The starting design is a 94-residue helical minibinder aimed at FlgE, the flagellar hook protein of Methylophaga.

Target sequence: MSSISALQSAYQGIQNGVQRASQNSAELTKAAANGGDIISPSVALKQAELQVAVSARALEVTNDTLGTILDITV

Starting design: SIIEILIELAKKLPKKEIKKAKKLKKKLIEYLEVNITVKKAQLKDLEEALKSGNPNPKKVIKIAIKFIKEAMKLLKNVLKIISSLPSPSSSPSS

Predicted complex (target, then binder):
């Protein structure tokens, strides 16, 4: 796998996690405003945040690796 | 040395793939900015719910505000990280 492909995968992981966070924060807002249960969307929001954080860390590691690494070559 | 040869090969990555990665970075920055704005709107809706006769207890609404504020802080931090990263293959040192 090339370093560019790994970088693209990390960006996609962040984008997916942000999309999940957006969906769950919208559900949380509706539930809180309308008298619904906030627990399920709160948990899902925190899980999406974890995915974003892990993917952002993977992005940092992958980006740093491009200049000095053996695993980006054939 | 082998390491120096591998670094030189990595610098010759296809320009198409580098351009694709730069487009994804730019799109992700814009997406993060939009999502931060959406969370600000969600916070405004919840603050208005605190002022009205909302069916949920005010404590529940304040918990939701806290979680959305924490999510927004994470997105702002991620935006800073992404915006500060050098381009792959074209890092400032090479």
């Amino acid at each position: 796998m090339s370093s560019i492909s790994a970088l693209q995968s990390a960006y996609q992981g962040i984008q997916n996690g942000v999309q999940r966070a957006s969906q769950n924060s919208a559900e949380l807002t509706k539930a809180a405003a309308n008298g619904g249960d906030i627990i399920s969307p709160s948990v899902a929001l925190k899980q999406a945040e974890l995915q974003v954080a892990v993917s952002a860390r993977a992005l940092e590691v992958t980006n740093d690796t491009l200049g000095t690494i053996l695993d980006i070559t054939v | 040395s082998i390491i120096e040869i591998l670094i030189e090969l990595a610098k010759k990555l296809p320009k198409k793939e580098i351009k694709k990665a730069k487009k994804l970075k730019k799109k992700l920055i814009e997406y993060l900015e939009v999502n931060i704005t959406v969370k600000k709107a969600q916070l405004k809706d919840l603050e208005e719910a605190l002022k009205s006769g909302n069916p949920n207890p005010k404590k529940v609404i304040k918990i939701a505000i806290k979680f959305i504020k924490e999510a927004m802080k994470l997105l702002k931090n991620v935006l800073k990280i992404i915006s500060s990263l050098p381009s792959p293959s074209s890092s400032p040192s090479s």

The binder lies lengthwise along the helical target. Its second helix follows the target from I4 to A33, mixing packing with hydrogen bonds, while its third offers mostly hydrophobic side chains to target L28 and the stretch from I38 to E60. All structures and outcomes here are model predictions, untested in the lab.

## Step 1: Position 25

Does K25→I affect how the binder binds the target?

Result: It seems to: predicted binding weakens sharply. Binder K25, in the second helix, has no steady target contact, yet with isoleucine the complex cannot be modelled reliably. The contacts don't explain why.

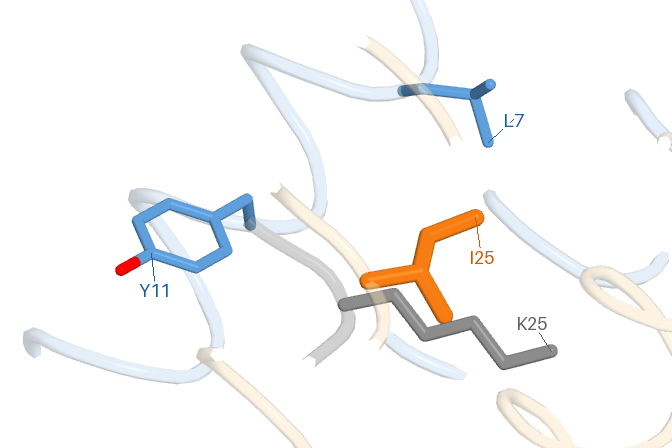
K25→I near target L7 and Y11, with the old side chain gray, the new one orange and target residues blue. Each close-up shows one of several predicted models, with close polar atoms joined by dashes; the text counts only contacts that most of the models share.

## Step 2: Position 42

Would swapping the parent sequence for the Q42→N variant improve our hit?

Result: No, a predicted setback. The shorter amide, in the second helix, still hydrogen-bonds to target S25 and touches T29. But it stops packing against S25, and binder K39 loses its own bond to that serine. Glutamine's reach probably suits this polar patch better.

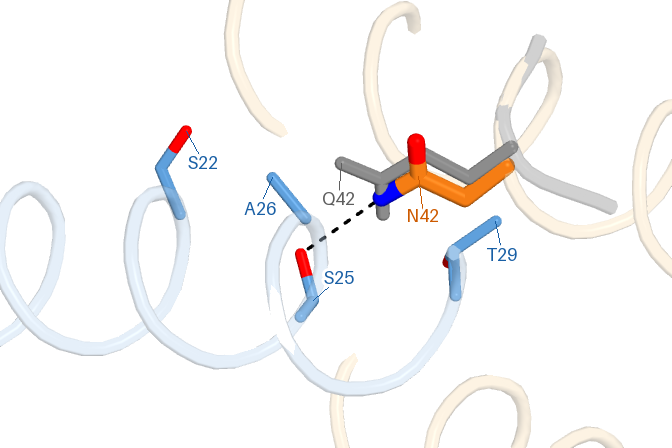
Q42→N with target S25 and T29.

## Step 3: Position 61

What happens to affinity when I61→L is introduced?

Result: Computed affinity falls. Leucine, in the third helix, packs against target A32, which isoleucine only grazes, while distant binder L24 loses target Y11. The reshaped side chain may shift how the binder sits.

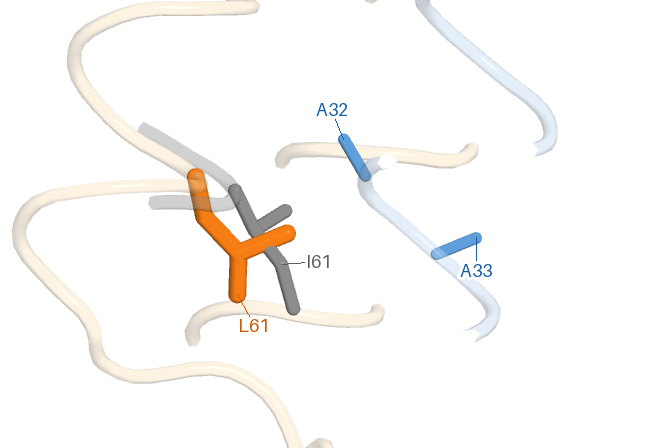
I61→L with target A32 and A33.

## Step 4: Position 28

Is the L28→T variant worth synthesizing for tighter binding?

Result: Yes, likely: the predicted gain is large. Threonine keeps this second-helix position's packing on target Y11 and I14, and adds packing and a hydrogen bond with Q15. Binder E17 and L24 gain backbone hydrogen bonds to target Q8 and Q15. A smaller, polar side chain plausibly lets the helix settle against these glutamines. This becomes the parent sequence.

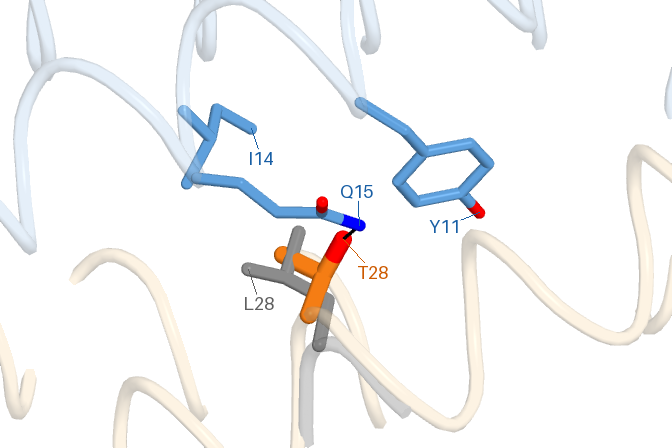
L28→T with target Y11, I14 and Q15.

## Step 5: Positions 10, 60 and 85

Does A10→G + V60→K + L85→S change binding?

Result: It appears to: modelled binding improves. Lysine, in the third helix, retains valine's contact with target I38 and hydrogen-bonds to the loop backbone at G35 and G36. Glycine in the first helix largely gives up target I69 and T73, and serine in the tail releases L59 and N63. Meanwhile, binder K25 gains a salt bridge to target D71. No single mutation can take the credit, and all three join the parent sequence.

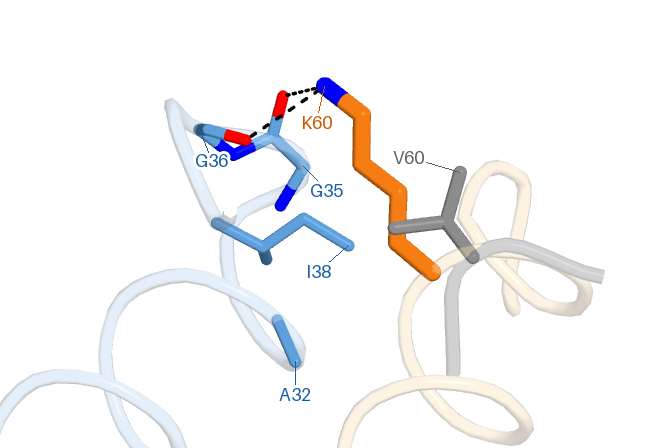
V60→K with target G35, G36 and I38.

## Step 6: Positions 20, 22 and 60

Would K20→R + K22→R + K60→R improve on the parent sequence?

Result: No, the predicted change is lateral. All three keep their positive charge. Binder R20 still touches target Q8, and R60 bonds to the target backbone at A31 and G36. Position 22 loses target L70 and T73, suggesting those contacts are dispensable. The parent sequence stays.

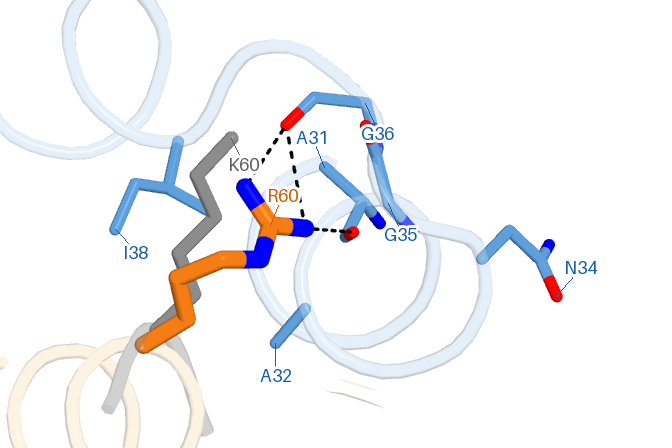
K60→R with target A31, G35, G36 and I38.

## Step 7: Positions 39, 46 and 63

How does affinity respond to K39→E + L46→W + I63→Y?

Result: Predicted affinity falls steeply. Tryptophan spreads from target T29 onto A32 and A33, and tyrosine adds target S42. Glutamate keeps the hydrogen bond to target S25 but loses the one to A21's backbone, and binder Q42 loses its S25 bond. Charge reversal or aromatic crowding could be responsible.

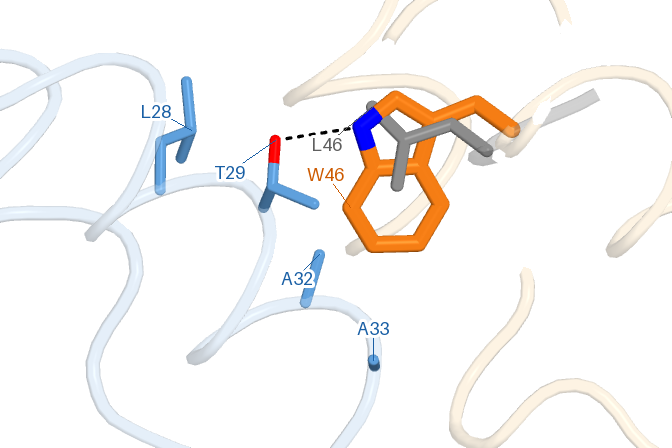
L46→W with target T29, A32 and A33.

## Step 8: Position 21

Is A21→K worth making for a tighter binder?

Result: No, it is expected to bind worse. Alanine in the second helix nestles against target I4 and L70, whereas lysine packs on L7 instead. Binder E17 and K20 also lose their hold on target Q8. A long, charged side chain probably fits poorly among these hydrophobic residues.

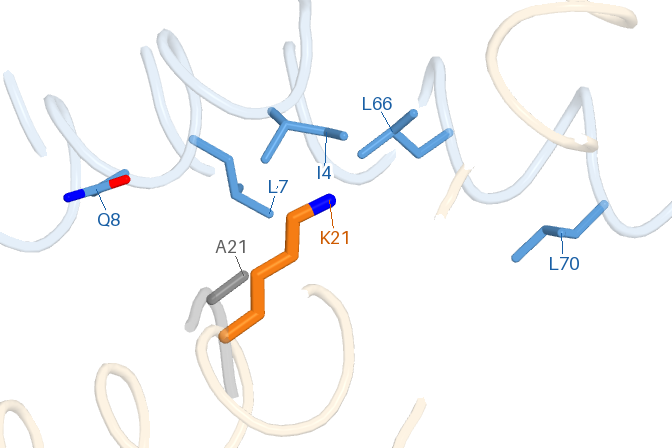
A21→K with target I4, L7, Q8 and L70.

## Step 9: Positions 22, 61 and 68

Does K22→Y + I61→W + I68→H affect binding?

Result: It seems to: computed binding is much weaker. Tyrosine finds no steady partner, and tryptophan extends from target A32 to A33. Histidine, in the third helix, trades packing on target L28 for a hydrogen bond to T29. That may be a poor exchange, though the three effects can't be separated.

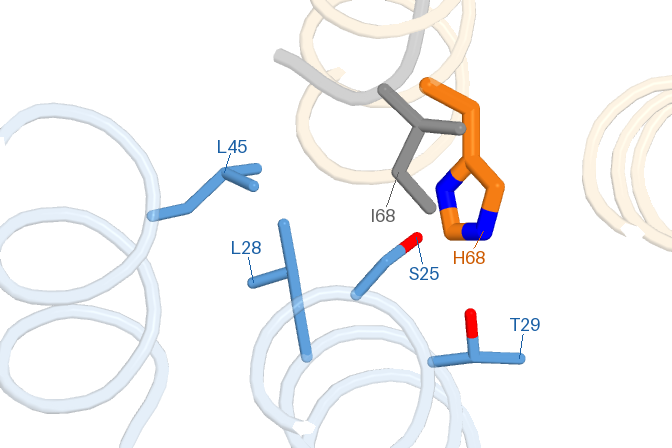
I68→H with target S25, L28 and T29.

## Step 10: Position 27

Would K27→E give us a better hit?

Result: No, it is predicted to be a sideways move. Lysine in the second helix rests on target Q15, which glutamate only brushes. With a neutral partner, charge seems to matter little, and the parent sequence stands.

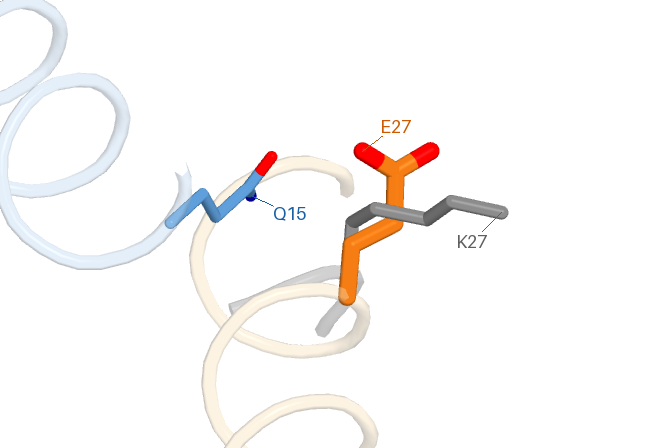
K27→E with target Q15.

## Step 11: Position 70

What does E70→D do to affinity?

Result: Modelled affinity holds steady. Both acids reach from the third helix to form a salt bridge with target K46, so the shorter one appears sufficient. The parent sequence keeps glutamate.

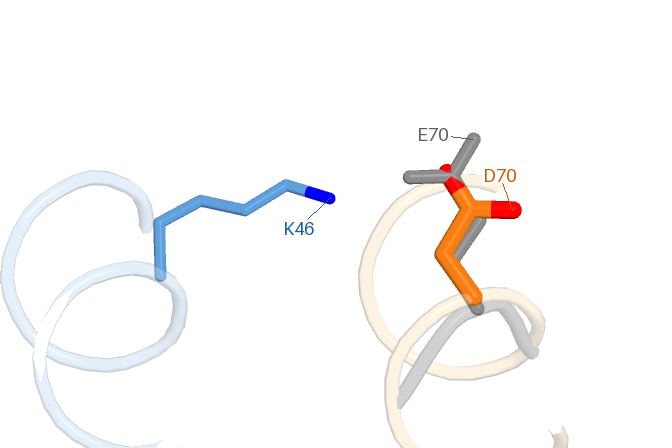
E70→D with target K46.

## Step 12: Positions 27, 35 and 88

Is K27→L + N35→I + P88→K worth synthesizing?

Result: No, predicted binding is far worse. Leucine only skims target Q15, and position 88 in the tail remains without a steady contact. Isoleucine, midway along the second helix, keeps asparagine's packing on target V18 and S22 but cannot hydrogen-bond to the serine. Binder Q42 also loses its bond to target S25. Disruption of this polar patch is a plausible cause.

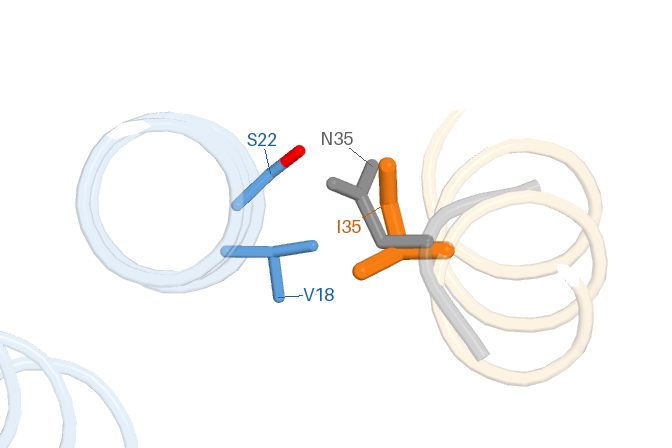
N35→I with target V18 and S22.

## Step 13: Positions 6, 21 and 71

Does L6→Y + A21→L + A71→T alter binding?

Result: It doesn't appear to, by the predictions. Position 6 moves from target T68 and I69 to I4. Leucine at 21 loses target L70 but covers I4, L7, Q8 and Y11, and threonine hydrogen-bonds to target E49. Gains and losses may cancel, and none of the three is kept.

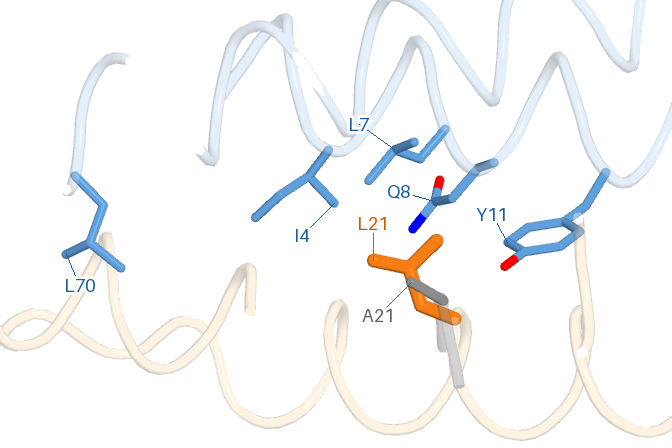
A21→L with target I4, L7, Q8 and Y11.

## Step 14: Position 64

Would the A64→M variant improve on the parent sequence?

Result: No, a large predicted setback. Alanine in the third helix touches target L28, and methionine also reaches A31, A32 and I38. However, binder K60 loses target G35, and binder I61 loses A32. Despite new hydrogen bonds from the nearby binder loop, the extra bulk seems to disturb a snug fit.

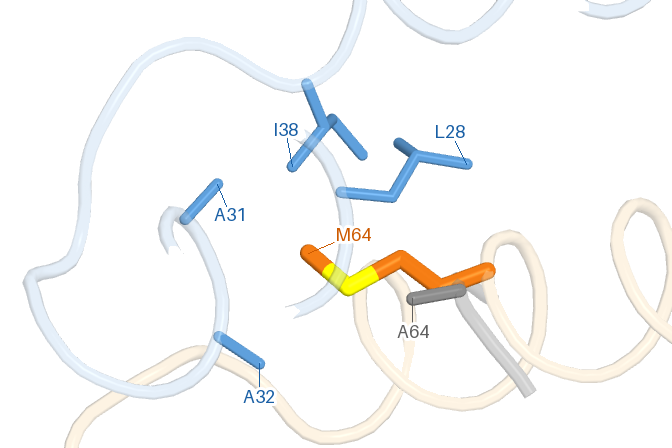
A64→M with target L28, A31, A32 and I38.

## Step 15: Positions 17, 24 and 61

What happens to affinity with E17→Q + L24→F + I61→V?

Result: Computed affinity drops. Phenylalanine preserves leucine's contacts with target Q8, Y11, Q12 and Q15, and valine still touches target A32. Glutamine loses both of glutamate's hydrogen bonds with target Q8. That loss is a suspect, but so is replacing binder I61, which also fares worse in step 3.

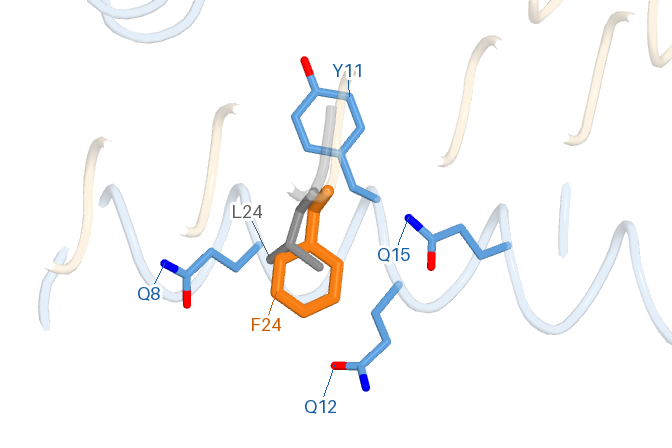
L24→F with target Q8, Y11, Q12 and Q15.

## Step 16: Positions 21, 57 and 71

Is A21→S + P57→T + A71→V worth making?

Result: Probably not; predicted binding looks unchanged. Serine exchanges packing on target I4 and L70 for a hydrogen bond to Q8, perhaps an even trade. Loop position 57 stays at the interface's edge, and valine keeps alanine's contacts with target L45 and E49. The parent sequence is retained.

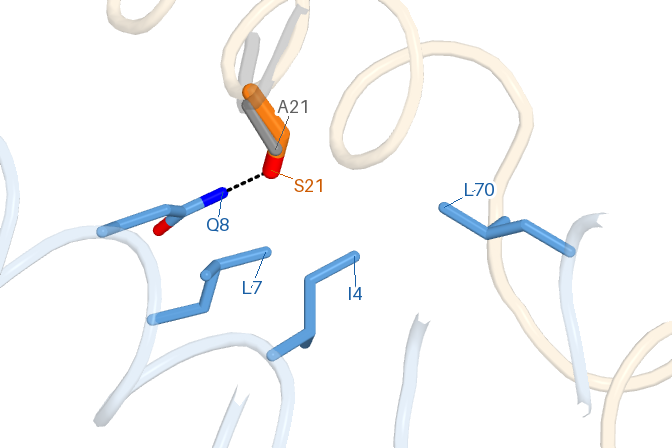
A21→S with target I4, Q8 and L70.

## What this target wants

The best design comes from step 5 and carries A10→G + L28→T + V60→K + L85→S. Its interface is modelled with confidence, and it is predicted to bind far better than the start.

Final design: SIIEILIELGKKLPKKEIKKAKKLKKKTIEYLEVNITVKKAQLKDLEEALKSGNPNPKKKIKIAIKFIKEAMKLLKNVLKIISSSPSPSSSPSS

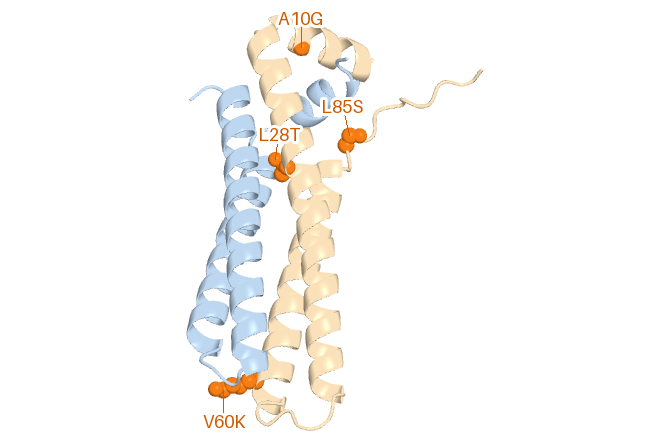
The final complex, with the target pale blue, the binder pale orange and the mutated side chains as orange spheres.

Along the binder's second helix, the predictions favor polar side chains that meet the target's glutamines and serines. The clearest case is T28, facing target Q15. Binder E17 pairs with target Q8, N35 with S22, and K39 and Q42 with S25. Lysine at 25, bridging to target D71, is also worth keeping.

On the third helix, they favor compact hydrophobic packing: I61 against target A32, A64 and I68 against target L28, and L74, V78 and I82 along target V52 to L59. Binder position 60 accepts lysine or arginine beside the target's loop, and position 70 takes either acid opposite target K46.

The predictions argue against isoleucine at binder position 25, lysine at 21, a shorter amide at 42, leucine at 61 and bulk at 64. Touching more of this target is no guarantee of better predicted binding, especially when neighboring hydrogen bonds are lost.